# Mutating a minibinder against a hydrolase

The target is a hydrolase, or possibly one domain of it.

Target sequence: MIIAVDFDGTIVEHRYPSIGKEKFFAFETLRALQKDGHQLVLWTYRDGHLLEEAVEYCRSKGVEFYAVNSSYPNEELEPGQSRKIHADLFIDDRIVFGFPGWGEIYQSINPDASSHGAMDYQKQYERAQSKSLNGLWSRFLIWTGLKEK

Starting binder sequence: SYEKDLKESEKKFQKFREKKLKGEMKKVFDERLEEFKEIVEEKGKNNKKVFYKLLKNFPYSLLILLKLQ

All structures and binding outcomes here are computed predictions, not measurements.

## Mutant 1

The starting design is our first reference. Its Glu3, in helix 1, has no steady target contact. Does changing glutamate 3 to lysine push predicted affinity up or down?

Up, and this mutant becomes the reference. Lys3 makes no steady contact either, although binder Asp5 now meets target Leu133. Any benefit seems indirect.

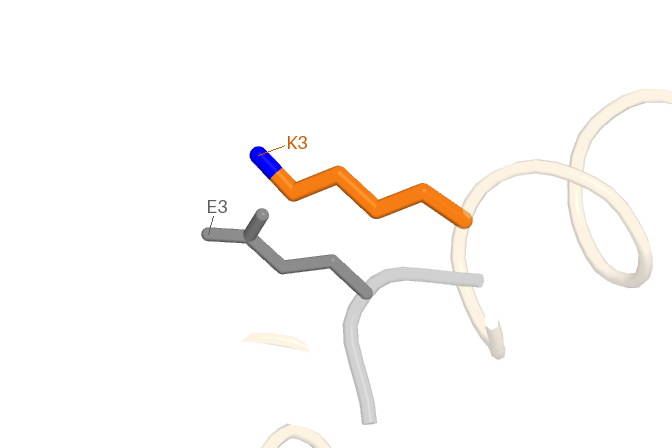
Glutamate 3 to lysine, with the old side chain gray and the new orange; target residues, blue in close-ups, are too distant to appear. Dashes in these pictures mark polar contacts in a single prediction; the text goes by what most predictions agree on, which may be fewer bonds.

## Mutant 2

Binder Pro59, in helix 3, rests against target Phe140. Is proline 59 to leucine a gain or a loss for binding?

A predicted gain, and the mutation is kept. Leu59 reaches target Leu136, Trp137 and Phe140, probably covering this hydrophobic patch more fully. Nearby, binder Asn57 gains a hydrogen bond to the backbone of target Gly103.

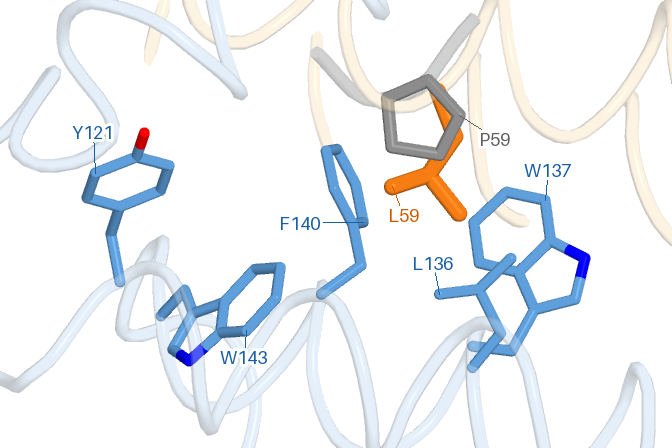
Proline 59 to leucine, beside target Leu136, Trp137 and Phe140.

## Mutant 3

Binder Val28, in helix 2, grazes target Glu28. Changing valine 28 to threonine leaves binding about equal: true or false?

True, as modelled, so the reference stands. The similarly sized threonine makes the same glancing contact.

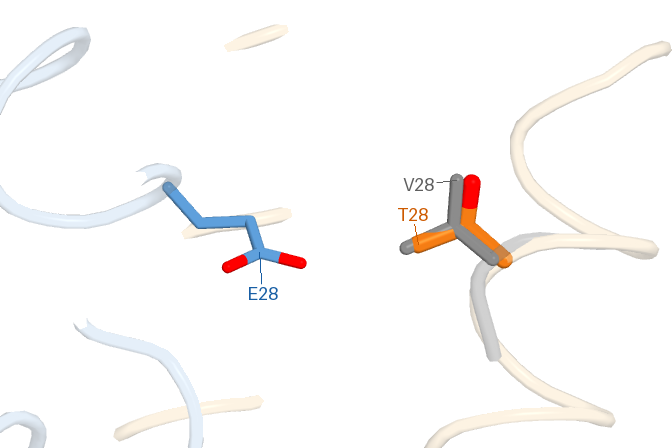
Valine 28 to threonine, near target Glu28.

## Mutant 4

Binder Val28 skims target Glu28; in helix 3, Tyr60 contacts target Gly103, Glu104, Gln107 and Trp143, and Leu68 contacts target Glu28, Arg31 and Ala32. Would valine 28 to aspartate, tyrosine 60 to aspartate and leucine 68 to isoleucine together boost affinity?

No, predicted affinity falls sharply. Asp60 loses target Trp143 and brings negative charge near target Glu104, Asp28 has no steady partner, and Ile68 only brushes the surface. Repulsion and poorer packing may both contribute.

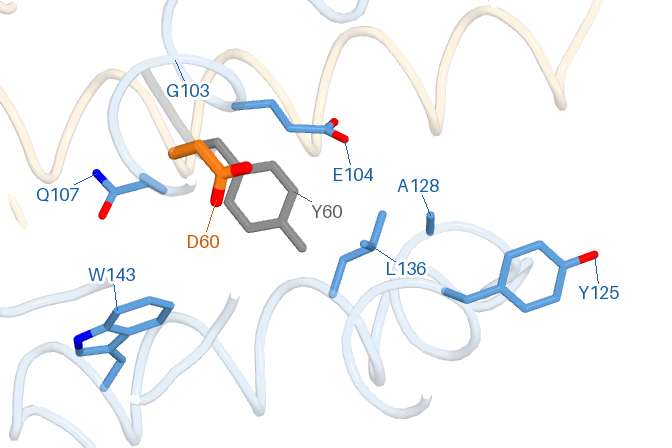
Tyrosine 60 to aspartate, with target Glu104, Gln107 and Trp143.

## Mutant 5

Binder Leu65, in helix 3, lies against target Phe25. How does leucine 65 to phenylalanine compare with the reference?

It is predicted to bind far more weakly. Phe65 still touches target Phe25, but its rigid ring may fit the space poorly.

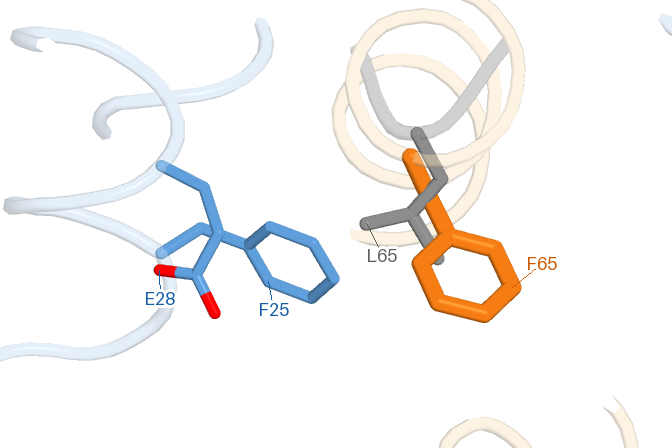
Leucine 65 to phenylalanine, beside target Phe25 and Glu28.

## Mutant 6

At the same contact with target Phe25, does leucine 65 to valine move affinity up or down?

Down, in the prediction. Val65 keeps the contact, but among other shifts, binder Phe36 loses target Phe24. A shorter side chain may support this aromatic patch less well.

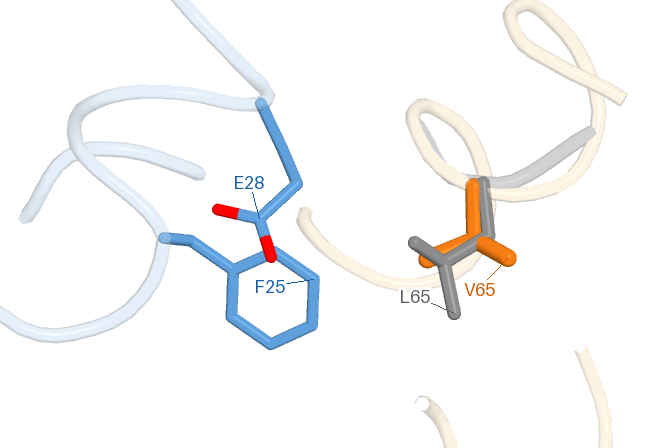
Leucine 65 to valine, beside target Phe25 and Glu28.

## Mutant 7

Binder Lys12, in helix 1, touches target Trp137, while Leu63, in helix 3, touches target Phe140 and Trp143. Would you call lysine 12 to proline plus leucine 63 to proline a gain or a loss?

A computed gain, and both enter the reference. Pro12 retains target Trp137, Pro63 retains target Trp143, and binder Phe13 now reaches target Phe140. Proline usually disrupts helices, but here the pair may settle them differently against the target. Neither mutation can be credited alone.

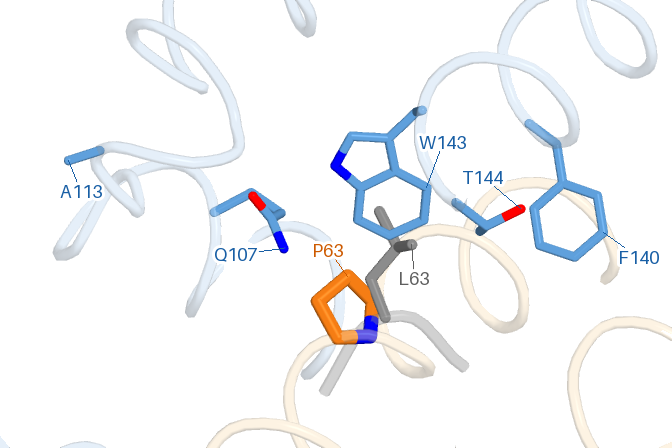
Leucine 63 to proline, near target Phe140 and Trp143.

## Mutant 8

Binder Tyr52, in helix 3, meets target Leu133, and Leu68 meets target Glu28, Arg31 and Ala32. Is it true that tyrosine 52 to lysine with leucine 68 to isoleucine roughly matches the reference?

Yes, predicted binding is about equal, and neither is kept. Both new residues retain those partners, suggesting some freedom in side-chain shape.

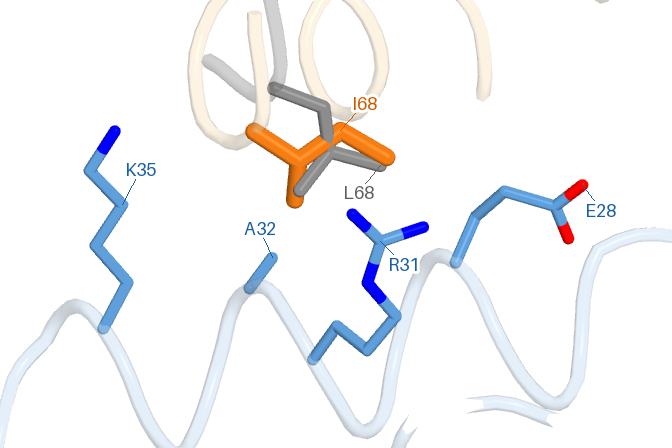
Leucine 68 to isoleucine, with target Glu28, Arg31 and Ala32.

## Mutant 9

Binder Leu68 sits against target Glu28, Arg31 and Ala32. True or false: leucine 68 to aspartate raises affinity?

False; modelled affinity drops. Asp68 forms a salt bridge with target Arg31 but gives up the packing. An exposed ion pair probably cannot repay the lost nonpolar contact.

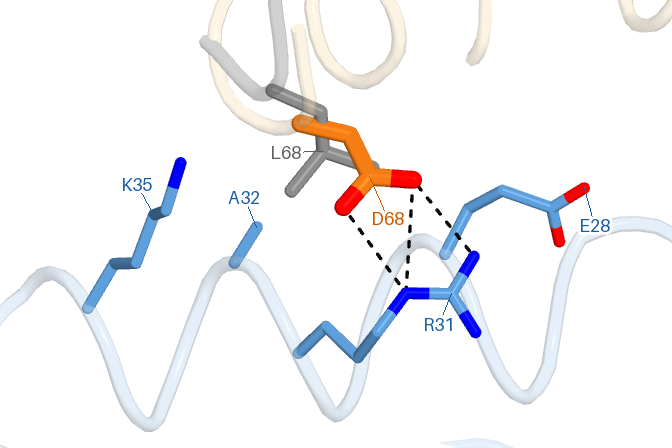
Leucine 68 to aspartate, with target Glu28, Arg31 and Ala32.

## Mutant 10

Binder Tyr52 leans on target Leu133. How would you describe binding after changing tyrosine 52 to glutamate?

It is predicted to match the reference, which stays. Glu52 still touches target Leu133, so the ring seems dispensable.

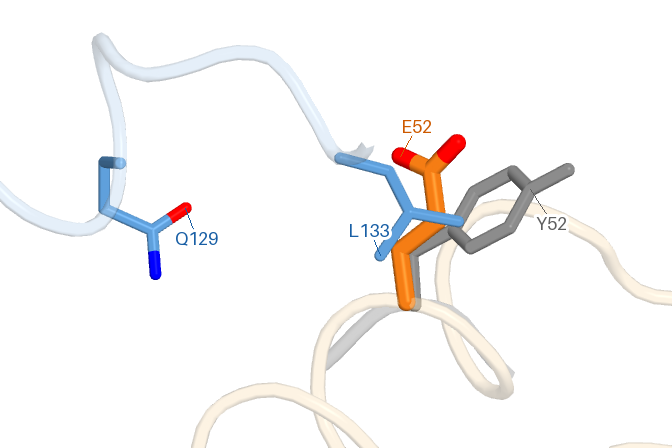
Tyrosine 52 to glutamate, near target Gln129 and Leu133.

## Mutant 11

In helix 3, binder Asn57 touches target Gly101 and hydrogen-bonds to the target's Gly103 backbone, while Ser61 touches target Phe25. Which way do asparagine 57 to isoleucine and serine 61 to asparagine push affinity?

Far down, by prediction. Ile57, whose side chain cannot hydrogen-bond, loses steady contact. Asn61 bonds to target Gly103 instead and touches target Phe24 and Phe25. Losing the original polar anchor, crowding position 61, or both could be responsible.

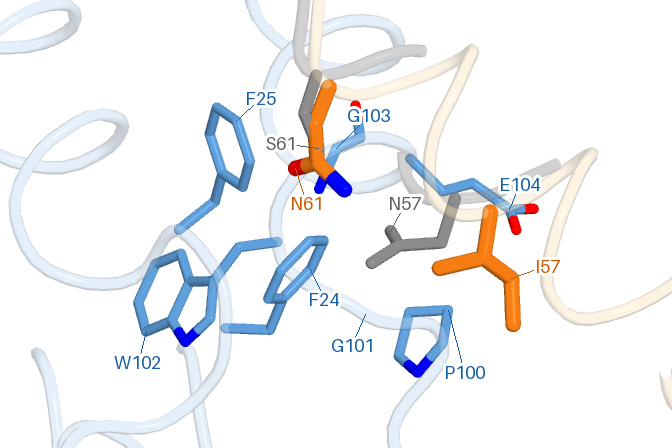
Serine 61 to asparagine and asparagine 57 to isoleucine, around target Phe25, Gly101 and Gly103.

## Mutant 12

Return to binder Tyr52, against target Leu133. In your view, is tyrosine 52 to histidine a gain or a loss?

The prediction is a wash, leaving the reference unchanged. His52 keeps the contact, which apparently accepts quite varied chemistry.

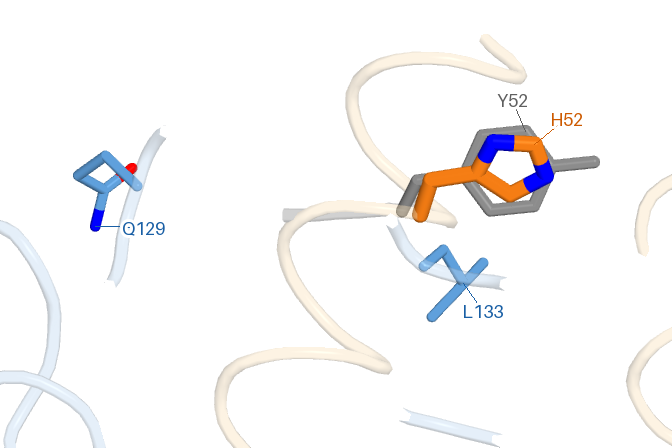
Tyrosine 52 to histidine, near target Gln129 and Leu133.

## Mutant 13

In helix 3, binder Lys56 forms salt bridges with target Glu104 and Glu126, as Lys67 does with target Asp36. The binder's terminal Gln69 grazes target Lys35. Lysine 56 to arginine, lysine 67 to glutamate and glutamine 69 to lysine leave binding about equal: true or false?

False; computed binding is weaker. Those salt bridges disappear, and Arg56 rests on target Tyr125. Glu67 lies near target Asp36 and Lys69 near target Lys35, so like-charge repulsion is a plausible cause.

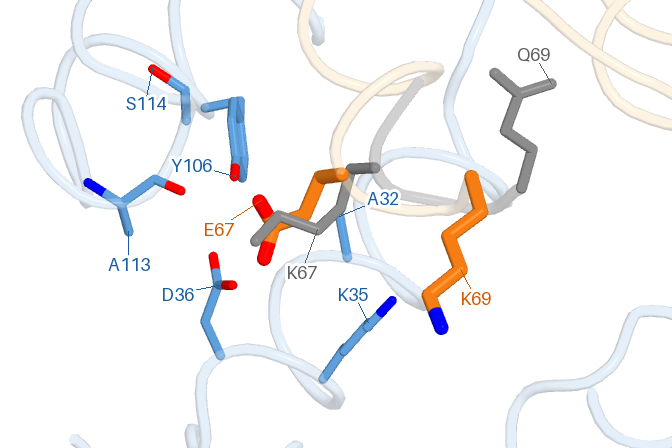
Lysine 67 to glutamate and glutamine 69 to lysine, near target Lys35 and Asp36.

## Mutant 14

Binder Pro12 and Lys19, in helix 1, touch target Trp137 and Leu146 respectively, and Ser61 touches target Phe25. Would proline 12 to isoleucine, lysine 19 to valine and serine 61 to aspartate strengthen binding?

No, predicted binding weakens greatly. Ile12 adds hydrophobic contacts and Val19 keeps its partner, but Asp61 takes over the bond to target Gly103 from binder Asn57. As in mutant 11, enlarging residue 61 may be costly, though neither mutant isolates it.

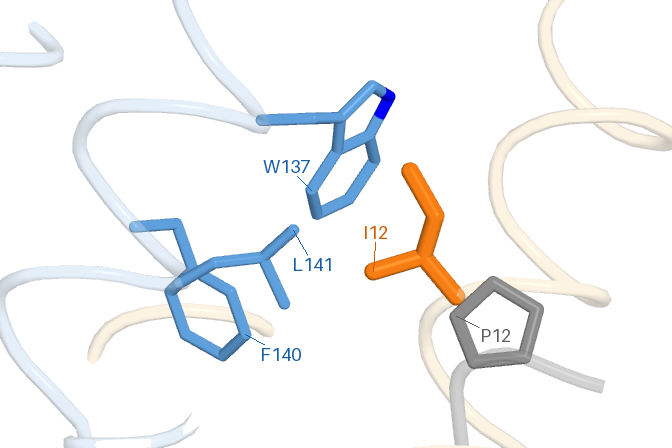
Proline 12 to isoleucine, with target Trp137, Phe140 and Leu141.

## Mutant 15

Binder Phe36, in helix 2, touches target Phe24; Phe58, in helix 3, touches target Phe24 and Phe25; and Lys56 pairs with target Glu104 and Glu126. How does a mutant combining phenylalanine 36 to tyrosine, lysine 56 to isoleucine and phenylalanine 58 to tyrosine fare?

It is expected to bind like the reference, and is not kept. Both tyrosines preserve the aromatic packing, while Ile56 trades salt bridges for contact with target Gln124 and Leu136. Those bridges appear replaceable.

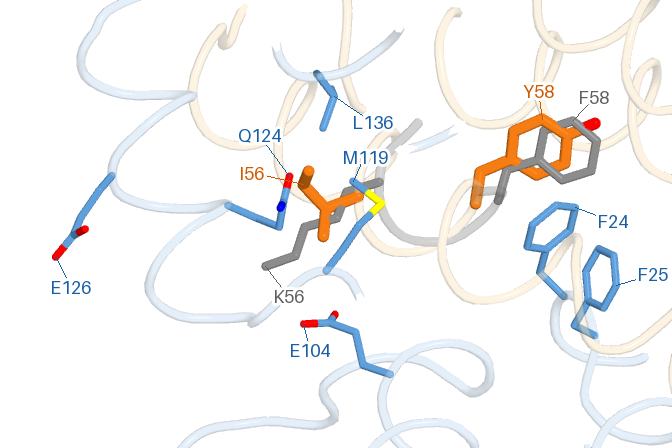
Lysine 56 to isoleucine and phenylalanine 58 to tyrosine, with target Phe24, Phe25, Glu104 and Leu136.

## Mutant 16

Along helix 3, binder Leu55 touches target Trp137, Lys56 pairs with target Glu104 and Glu126, and Asn57 bonds to target Gly103. Do leucine 55 to phenylalanine, lysine 56 to threonine and asparagine 57 to isoleucine send affinity up or down?

Steeply down, as modelled. Phe55 adds target Leu133, but Thr56 and Ile57 make only faint contacts. Ile57 also appears in mutant 11, making the lost backbone hydrogen bond a likely, unproven cause.

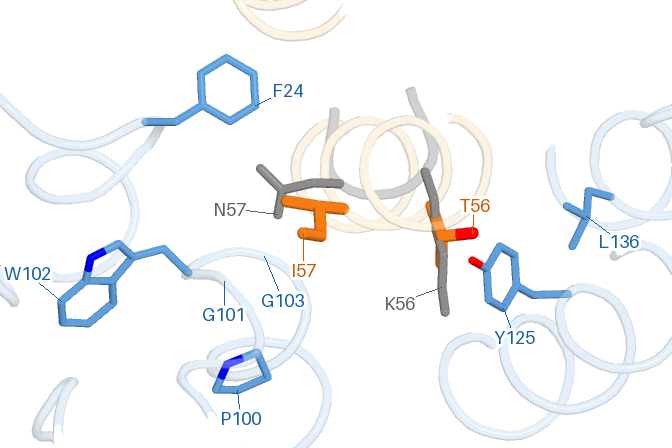
Asparagine 57 to isoleucine and lysine 56 to threonine, near target Gly101, Gly103 and Tyr125.

## Mutant 17

Binder Leu65 contacts target Phe25. Is leucine 65 to isoleucine, a swap between isomers, a gain or a loss?

A predicted loss, although the contact persists. With phenylalanine and valine also faring worse, this site seems to prefer leucine's particular shape.

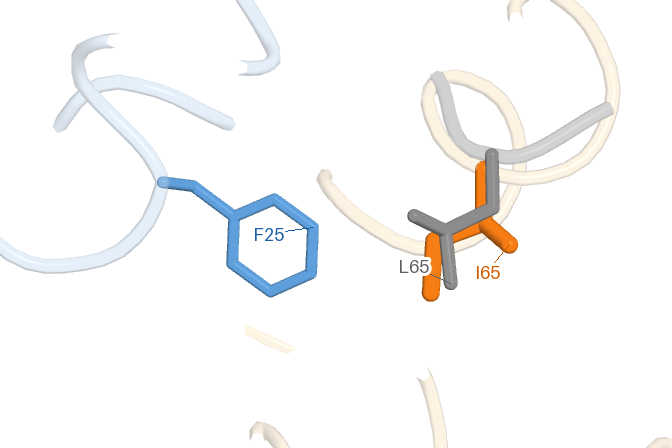
Leucine 65 to isoleucine, beside target Phe25.

## Mutant 18

Binder Asp5, in helix 1, touches target Leu133, Leu55 touches target Trp137, and Phe58 touches target Phe24 and Phe25. Is it true that aspartate 5 to glycine, leucine 55 to glutamine and phenylalanine 58 to asparagine leave binding much the same?

No, predicted binding is far worse. The mutant cannot be placed reliably on the target, so its contacts are unknown. Two hydrophobic contacts probably suffer from turning polar, and glycine may loosen helix 1.

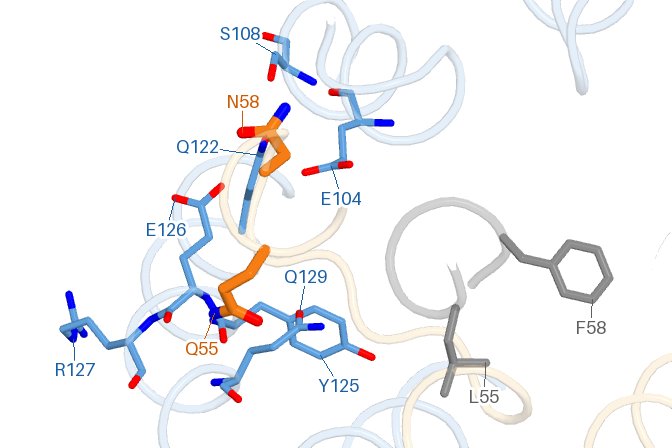
Phenylalanine 58 to asparagine and leucine 55 to glutamine, overlaid on the reference's pose, with target Glu104, Tyr125 and Glu126.

## Mutant 19

In helix 3, binder Tyr52 touches target Leu133, Leu55 touches target Trp137, and Leu66 has no steady partner. True or false: tyrosine 52 to glutamate, leucine 55 to phenylalanine and leucine 66 to valine boost affinity?

True; predicted affinity rises, and all three are kept. Glu52 retains its contact, Phe55 spans target Leu133 and Trp137, and Val66 meets target Trp143, whose backbone now hydrogen-bonds to binder Lys20. Since Glu52 alone changes little, the gain probably involves Phe55, Val66 or both.

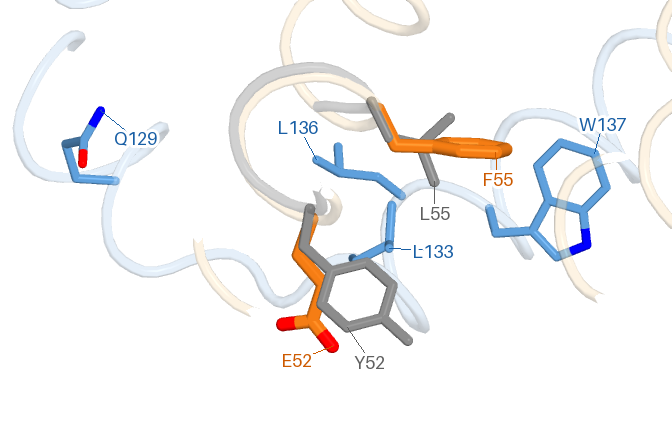
Leucine 55 to phenylalanine and tyrosine 52 to glutamate, with target Leu133, Leu136 and Trp137.

## What the target wants

Mutant 19 is the best design overall, predicted to bind far better than the start. It carries Lys3, Pro12, Glu52, Phe55, Leu59, Pro63 and Val66.

Final binder sequence: SYKKDLKESEKPFQKFREKKLKGEMKKVFDERLEEFKEIVEEKGKNNKKVFEKLFKNFLYSLPILVKLQ

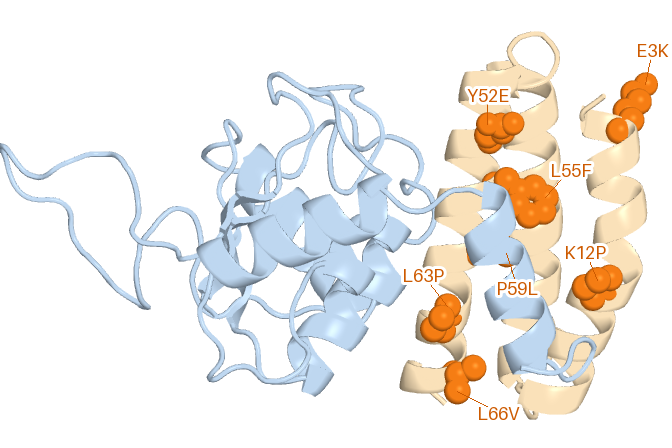
The final complex, with the target pale blue, the binder pale orange and the side chains that differ from the start as orange spheres.

The predictions favor a binder whose helix 3 covers two hydrophobic patches. Target Leu133, Leu136, Trp137, Phe140 and Trp143 suit nonpolar binder residues at 55, 59, 63 and 66, supported by helix 1. Target Phe24 and Phe25 suit aromatic rings at binder positions 36 and 58, a small serine at 61 and specifically leucine at 65.

Around these patches, the predictions favor keeping binder Asn57 for backbone hydrogen bonding, Tyr60 for broad packing, Lys67 opposite target Asp36, and a nonpolar residue at 68. Binder position 52 is permissive. They disfavor aspartate at 68 and, on evidence from combined mutations, isoleucine at 57, larger residues at 61, polar amides at 55 and 58, and like charges beside target Lys35, Asp36 or Glu104.